The target was a PhoU domain-containing protein from Petrotogaceae.

Target sequence: MFKKENVSQINSISLNRLTRYLNNVLRMGRIVQEMYYKFEDAYIERNDKLSKEIINQDDRLDFIEASLNYESVILLSSGNYTGIYLKACFMSSKLVQIFENMGDICEKNAKLIIEILKTPSAVNATNFEDSLELTKENLSNVLSLLSDLINIKATKLMTDQVKESFFEKAKKSCILNEEVKGLIDAYKSYLYKAKESIKSASLHIEVLNNLTDFSDFITNISENIIWALTGEFYKCRNNGLELFYFLGEENQ

Starting minibinder sequence: MEQLIEIFKELEKLLSLEAVGEIITDAIFSVMENDKIKDIDDFFRKVRRKIREMLLKYFPEFYDKQ

All structures and binding effects described here were computed, and would need experiments to confirm them.

## Trial 1: Glu18 and Asp39

The binder received phenylalanine in place of Glu18 and asparagine in place of Asp39. Glu18 had formed a salt bridge with target Arg17 and touched target Ile74, while Asp39 had grazed target Arg60. Predicted binding fell sharply. No reliable pose emerged, and the two effects could not be separated.

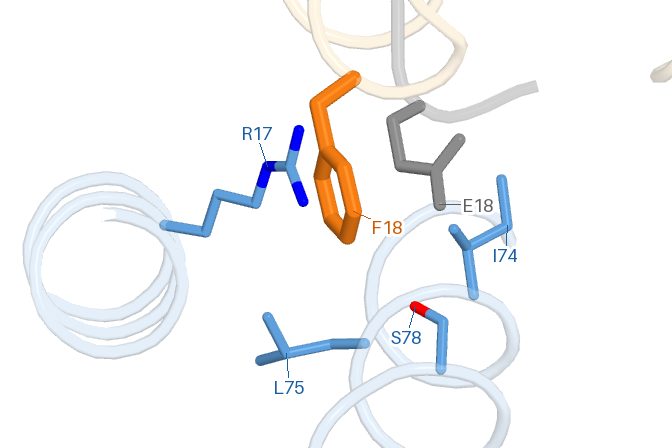
Phenylalanine (orange) in place of binder Glu18 (gray), with target Arg17, Ile74, Leu75 and Ser78 (blue). These views use one predicted model apiece and draw its polar contacts as dashes; the text counts only contacts that most of the models share.

## Trial 2: Phe44

Tyrosine went in place of Phe44, which had rested against target Phe63 from the binder's third helix. The target was predicted to be engaged less well than by the parent sequence. The complex could not be modelled confidently, but the added hydroxyl may have suited this nonpolar contact poorly.

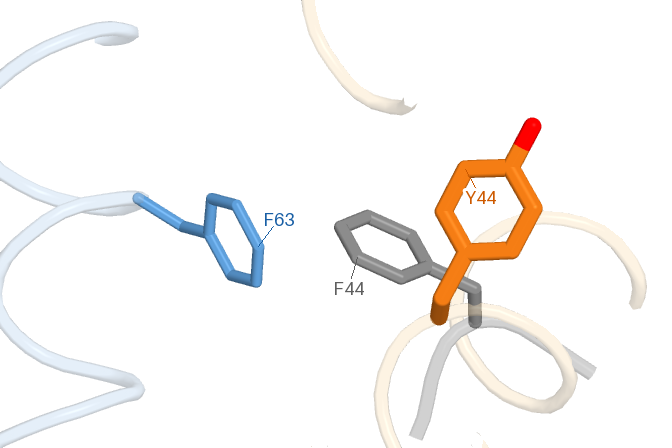
Tyrosine in place of binder Phe44, beside target Phe63.

## Trial 3: Ile24 and Ile40

The binder took tyrosine in place of Ile24, which had brushed target Ser67, and valine in place of Ile40, which had packed against target Phe63. Next to the parent sequence, this variant was predicted to bind far worse. Without a dependable pose, crowding by tyrosine and looser packing by valine both remained possible.

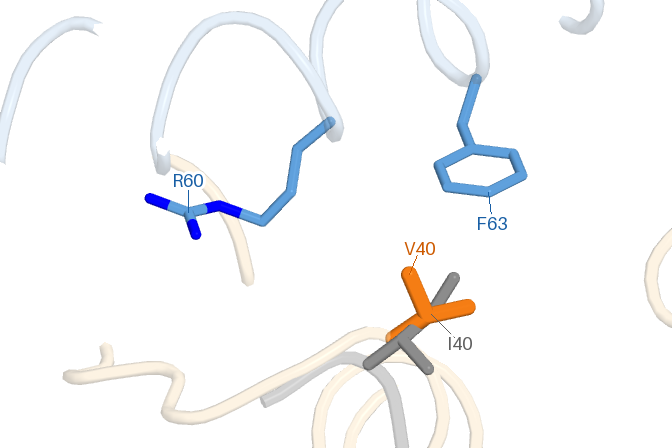
Valine in place of binder Ile40, with target Arg60 and Phe63.

## Trial 4: Phe44

Aspartate in place of binder Phe44 removed a ring that had touched target Phe63. The substitution greatly worsened predicted binding and gave no trustworthy pose. Together with tyrosine, it suggested that polarity was unwelcome here, especially on a short, charged side chain.

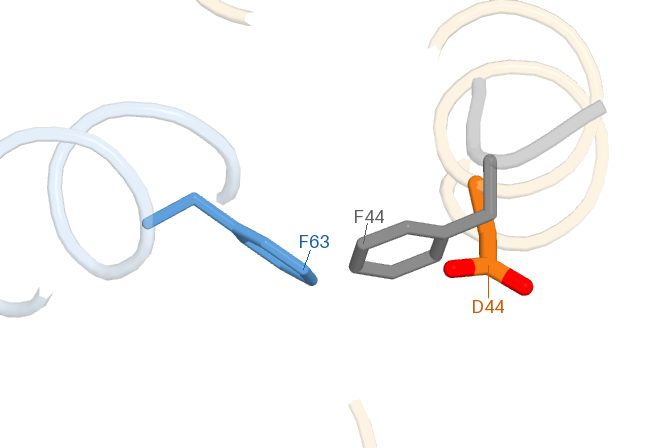
Aspartate in place of binder Phe44, beside target Phe63.

## Trial 5: Ile28 and Phe29

Leucine went in place of both Ile28 and Phe29 in the binder's second helix. Ile28 had contacted target Phe63 and Ile64, and Phe29 had spanned target Asn24, Arg27, Met28, Ile31 and Ile64. With both leucines present, modelled binding was far better, and this became the parent sequence.

Leu28 kept the same partners, while Leu29 gave up target Met28 and Ile31. Binder Thr25 gained packing against target Leu68, and binder Asp26 a salt bridge to target Arg27, although binder Glu22 approached the like-charged target Glu71. The leucines may have let the helix seat better, but neither could be credited alone.

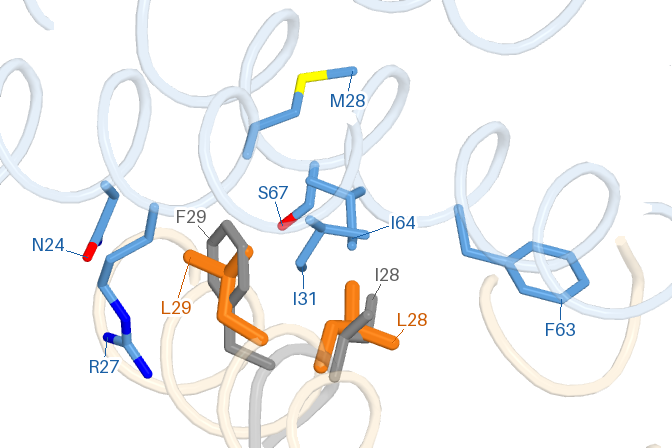
Leucines in place of binder Ile28 and Phe29, with target Asn24, Arg27, Met28, Ile31, Phe63 and Ile64.

## Trial 6: Glu12 and Phe44

The binder received asparagine in place of Glu12, which had hydrogen-bonded to target Tyr70, and leucine in place of Phe44, the neighbour of target Phe63. The variant was expected to bind worse than the parent sequence. Leu44 still reached that ring, but Asn12 had no stable partner, and binder Phe8 and Leu17 lost target Ser67 and Ile74, respectively. Either substitution could have loosened the fit.

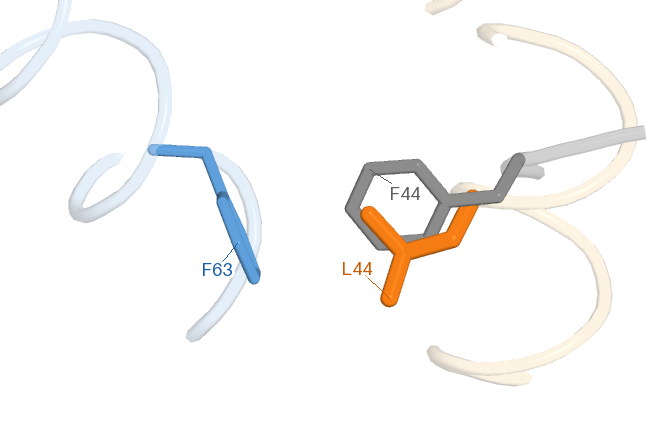
Leucine in place of binder Phe44, beside target Phe63.

## Trial 7: Ser30

Aspartate was tried in place of binder Ser30, which had hydrogen-bonded to target Arg27. It left predicted binding about the same and was not kept. Asp30 formed a salt bridge with that arginine, perhaps gaining only enough to offset the cost of shedding water.

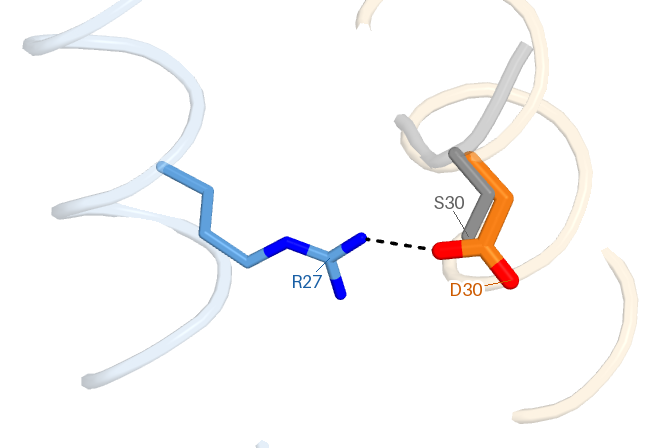
Aspartate in place of binder Ser30, beside target Arg27.

## Trial 8: Val20

Threonine went in place of binder Val20, a second-helix residue in faint contact with target Tyr70. With threonine present, the target was predicted to be engaged better, and the substitution was carried forward. The contact stayed marginal and did not explain the gain, though a polar side chain may have suited the interface's edge.

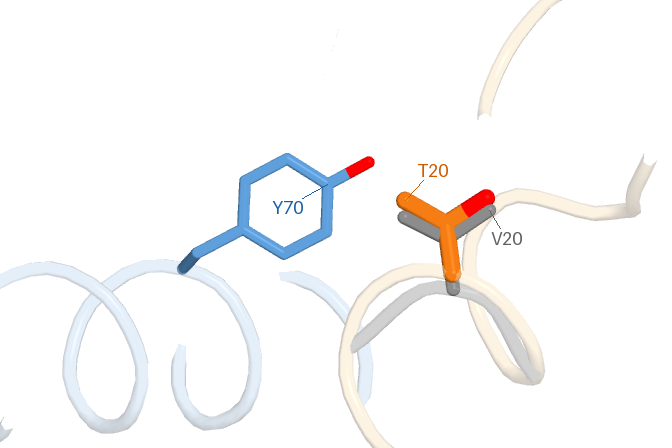
Threonine in place of binder Val20, near target Tyr70.

## Trial 9: Glu18

Glutamine went in place of binder Glu18, which in this parent sequence lay against target Arg17 and Ile74. The variant was predicted to bind about equally well and was set aside. Gln18 held both contacts, although binder Glu22 lost a salt bridge to target Arg17. Charge at position 18 therefore seemed dispensable.

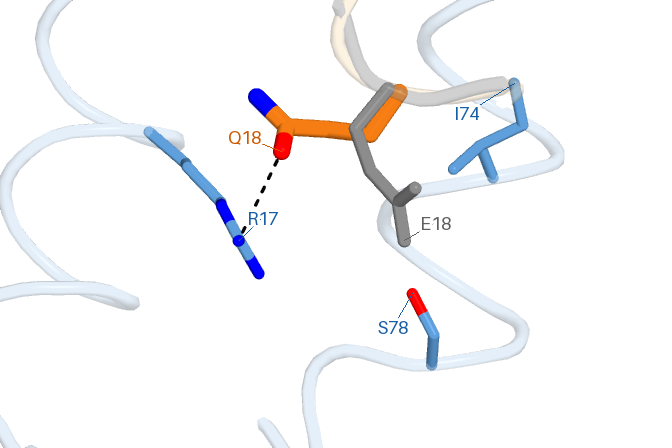
Glutamine in place of binder Glu18, with target Arg17, Ile74 and Ser78.

## Trial 10: Glu33 and Asp35

The binder took leucine in place of Glu33 and glutamate in place of Asp35. Glu33 had paired with the charge of target Arg27 and touched target Ile31, while Asp35, in a loop, had no lasting contact. The pair worsened predicted binding. Leu33 touched both target residues, and Glu35 remained free, making the lost salt bridge the likelier cause.

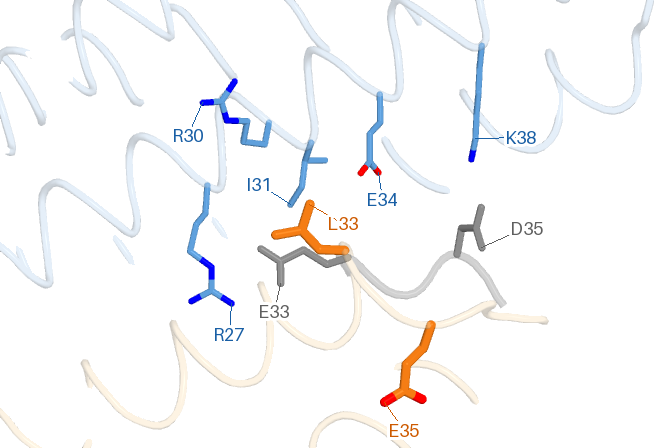
Leucine and glutamate in place of binder Glu33 and Asp35, with target residues including Arg27 and Ile31.

## Trial 11: Asp26 and Ile37

Asparagine went in place of binder Asp26, a salt-bridge partner of target Arg27, and proline in place of binder Ile37, a loop residue lying against target Arg60. With both present, computed binding improved, and this became the parent sequence.

Asn26 hydrogen-bonded to target Arg27, and Pro37 only skimmed target Arg60. Binder Glu22 lost its salt bridge to target Arg17, and binder Ser30 its hydrogen bond to target Arg27. These contacts did not explain the gain. Proline may have stiffened the loop, but neither substitution was tested alone.

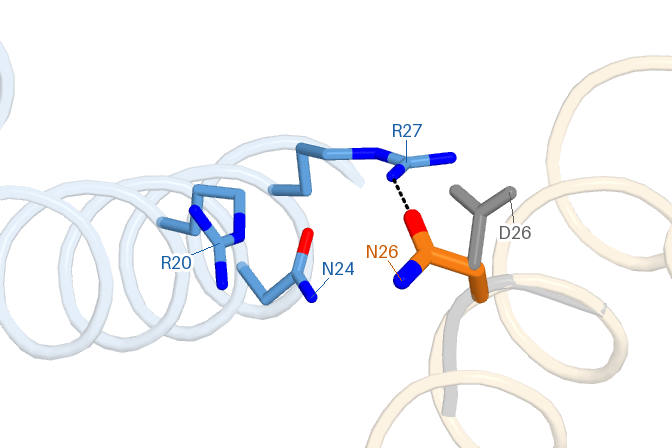
Asparagine in place of binder Asp26, with target Arg20, Asn24 and Arg27.

## Trial 12: Ile24

Valine went in place of binder Ile24, which had scarcely reached target Ser67. Next to the parent sequence, predicted binding was similar, and valine was not retained. The contact stayed faint, and binder Met1 picked up target Ala66. Isoleucine's extra carbon apparently contributed little.

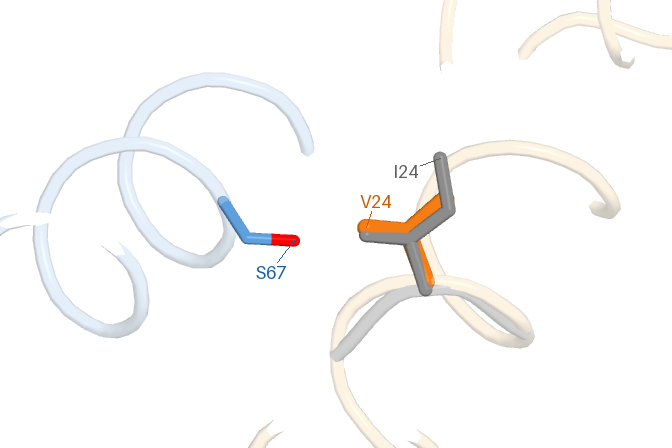
Valine in place of binder Ile24, near target Ser67.

## Trial 13: Ile5 and Leu29

The binder received lysine in place of Ile5, which had no persistent target contact, and phenylalanine in place of Leu29, which had touched target Asn24, Arg27 and Ile64. Predicted binding dropped steeply.

Lys5 found no partner, while Phe29 regained target Met28 and Ile31. Binder Thr25 gained packing against target Glu71 but lost target Leu68 and a backbone hydrogen bond with target Ser67. The ring may have shifted the helix, consistent with trial 5, although lysine could also have disturbed the binder's fold.

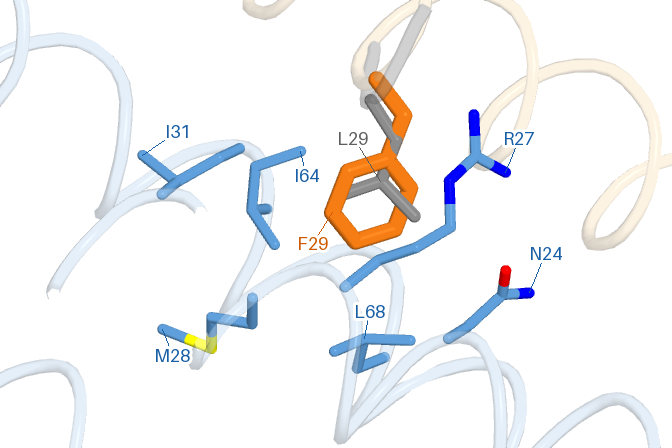
Phenylalanine in place of binder Leu29, with target Asn24, Arg27, Met28, Ile31, Ile64 and Leu68.

## Trial 14: Glu18

Phenylalanine was tried alone in place of binder Glu18, which by now made a salt bridge to target Arg17, a hydrogen bond to target Ser78 and contact with target Ile74. With the ring present, modelled binding was far worse. Phe18 packed against target Arg17, Ile74 and Leu75 but made neither polar bond. Since glutamine had been tolerated, bulk or lost polarity probably mattered more than charge.

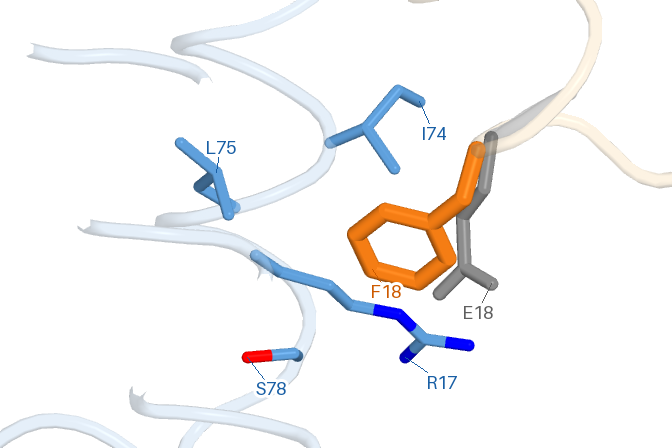
Phenylalanine in place of binder Glu18, with target Arg17, Ile74, Leu75 and Ser78.

## Trial 15: Leu4 and Ile24

The binder took phenylalanine in place of Leu4, which had met target Phe63 from the first helix, and valine in place of Ile24, which had grazed target Ser67. Predicted binding roughly matched the parent sequence, and neither was kept. Phe4 additionally reached target Ala66 and Ser67, and Val24 stayed peripheral. Binder Phe43 lost target Phe63, possibly cancelling the added packing.

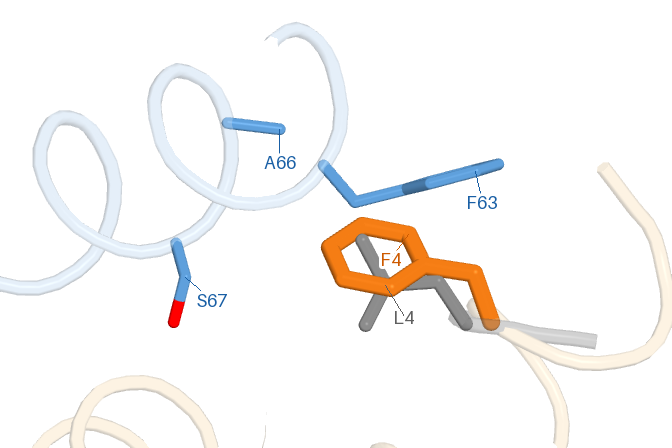
Phenylalanine in place of binder Leu4, with target Phe63, Ala66 and Ser67.

## Trial 16: Asp35

Glutamate went in place of binder Asp35, which had no regular target partner. It made little difference to predicted binding and was not adopted. Glu35 also stayed free, pointing to leucine at position 33 as the liability in trial 10.

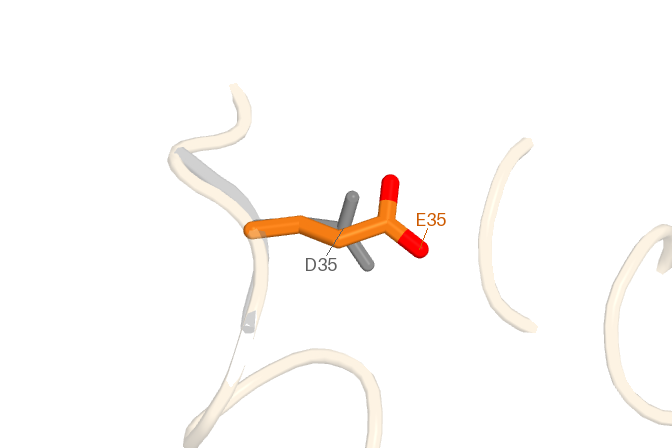
Glutamate in place of binder Asp35, with no target residue close enough to show.

## Trial 17: Asp39

Valine went in place of binder Asp39, a loop residue only lightly touching target Arg60. With valine present, the target was predicted to be engaged far less well, and no reliable pose emerged. So faint a contact hardly explained the loss. Aspartate may instead have stabilized the start of the third helix, a role valine fills poorly.

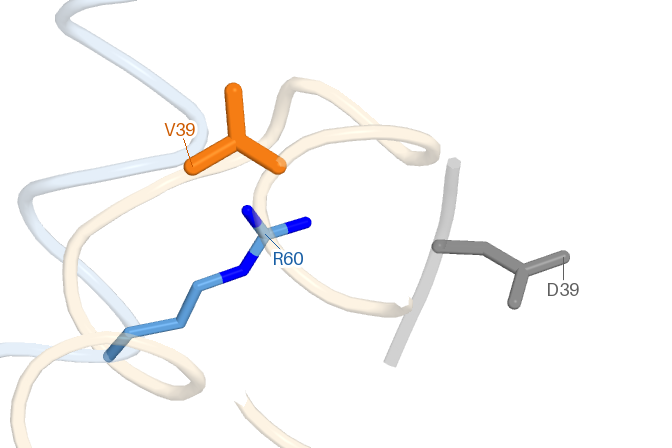
Valine in place of binder Asp39, laid onto the parent sequence's pose near target Arg60.

## The resulting design

The best design came from trial 11 and carried Thr20, Asn26, Leu28, Leu29 and Pro37. It had a confidently modelled interface and was predicted to bind far better than the start.

Final sequence: MEQLIEIFKELEKLLSLEATGEIITNALLSVMENDKPKDIDDFFRKVRRKIREMLLKYFPEFYDKQ

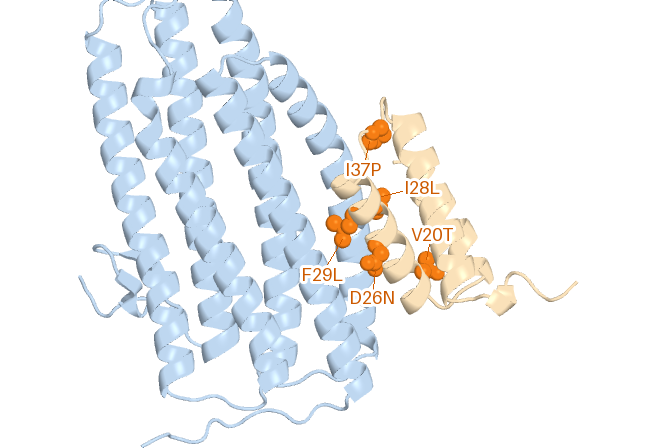
The final complex, with the target pale blue, the binder pale orange and side chains differing from the start as orange spheres.

The predictions favored nonpolar packing around target Phe63 and Ile64, supplied by binder Met1, Leu4, Leu28, Met32, Ile40, Phe43 and Phe44, with leucines at 28 and 29 preferred as a pair. Binder Phe8 and Leu17 extended the packing to target Tyr70 and Ile74.

Among the binder's polar residues, Thr25 bonded to target Ser67 and Glu71, Glu12 to target Tyr70, Glu22 to target Arg20, and Glu33 to target Arg27. The models also favored glutamate or glutamine at binder position 18, threonine at 20, aspartate at 39, and Asn26 together with Pro37. They argued against phenylalanine at 18, polar side chains at 44 and valine at 39 and, less certainly, against phenylalanine at 29 and leucine at 33.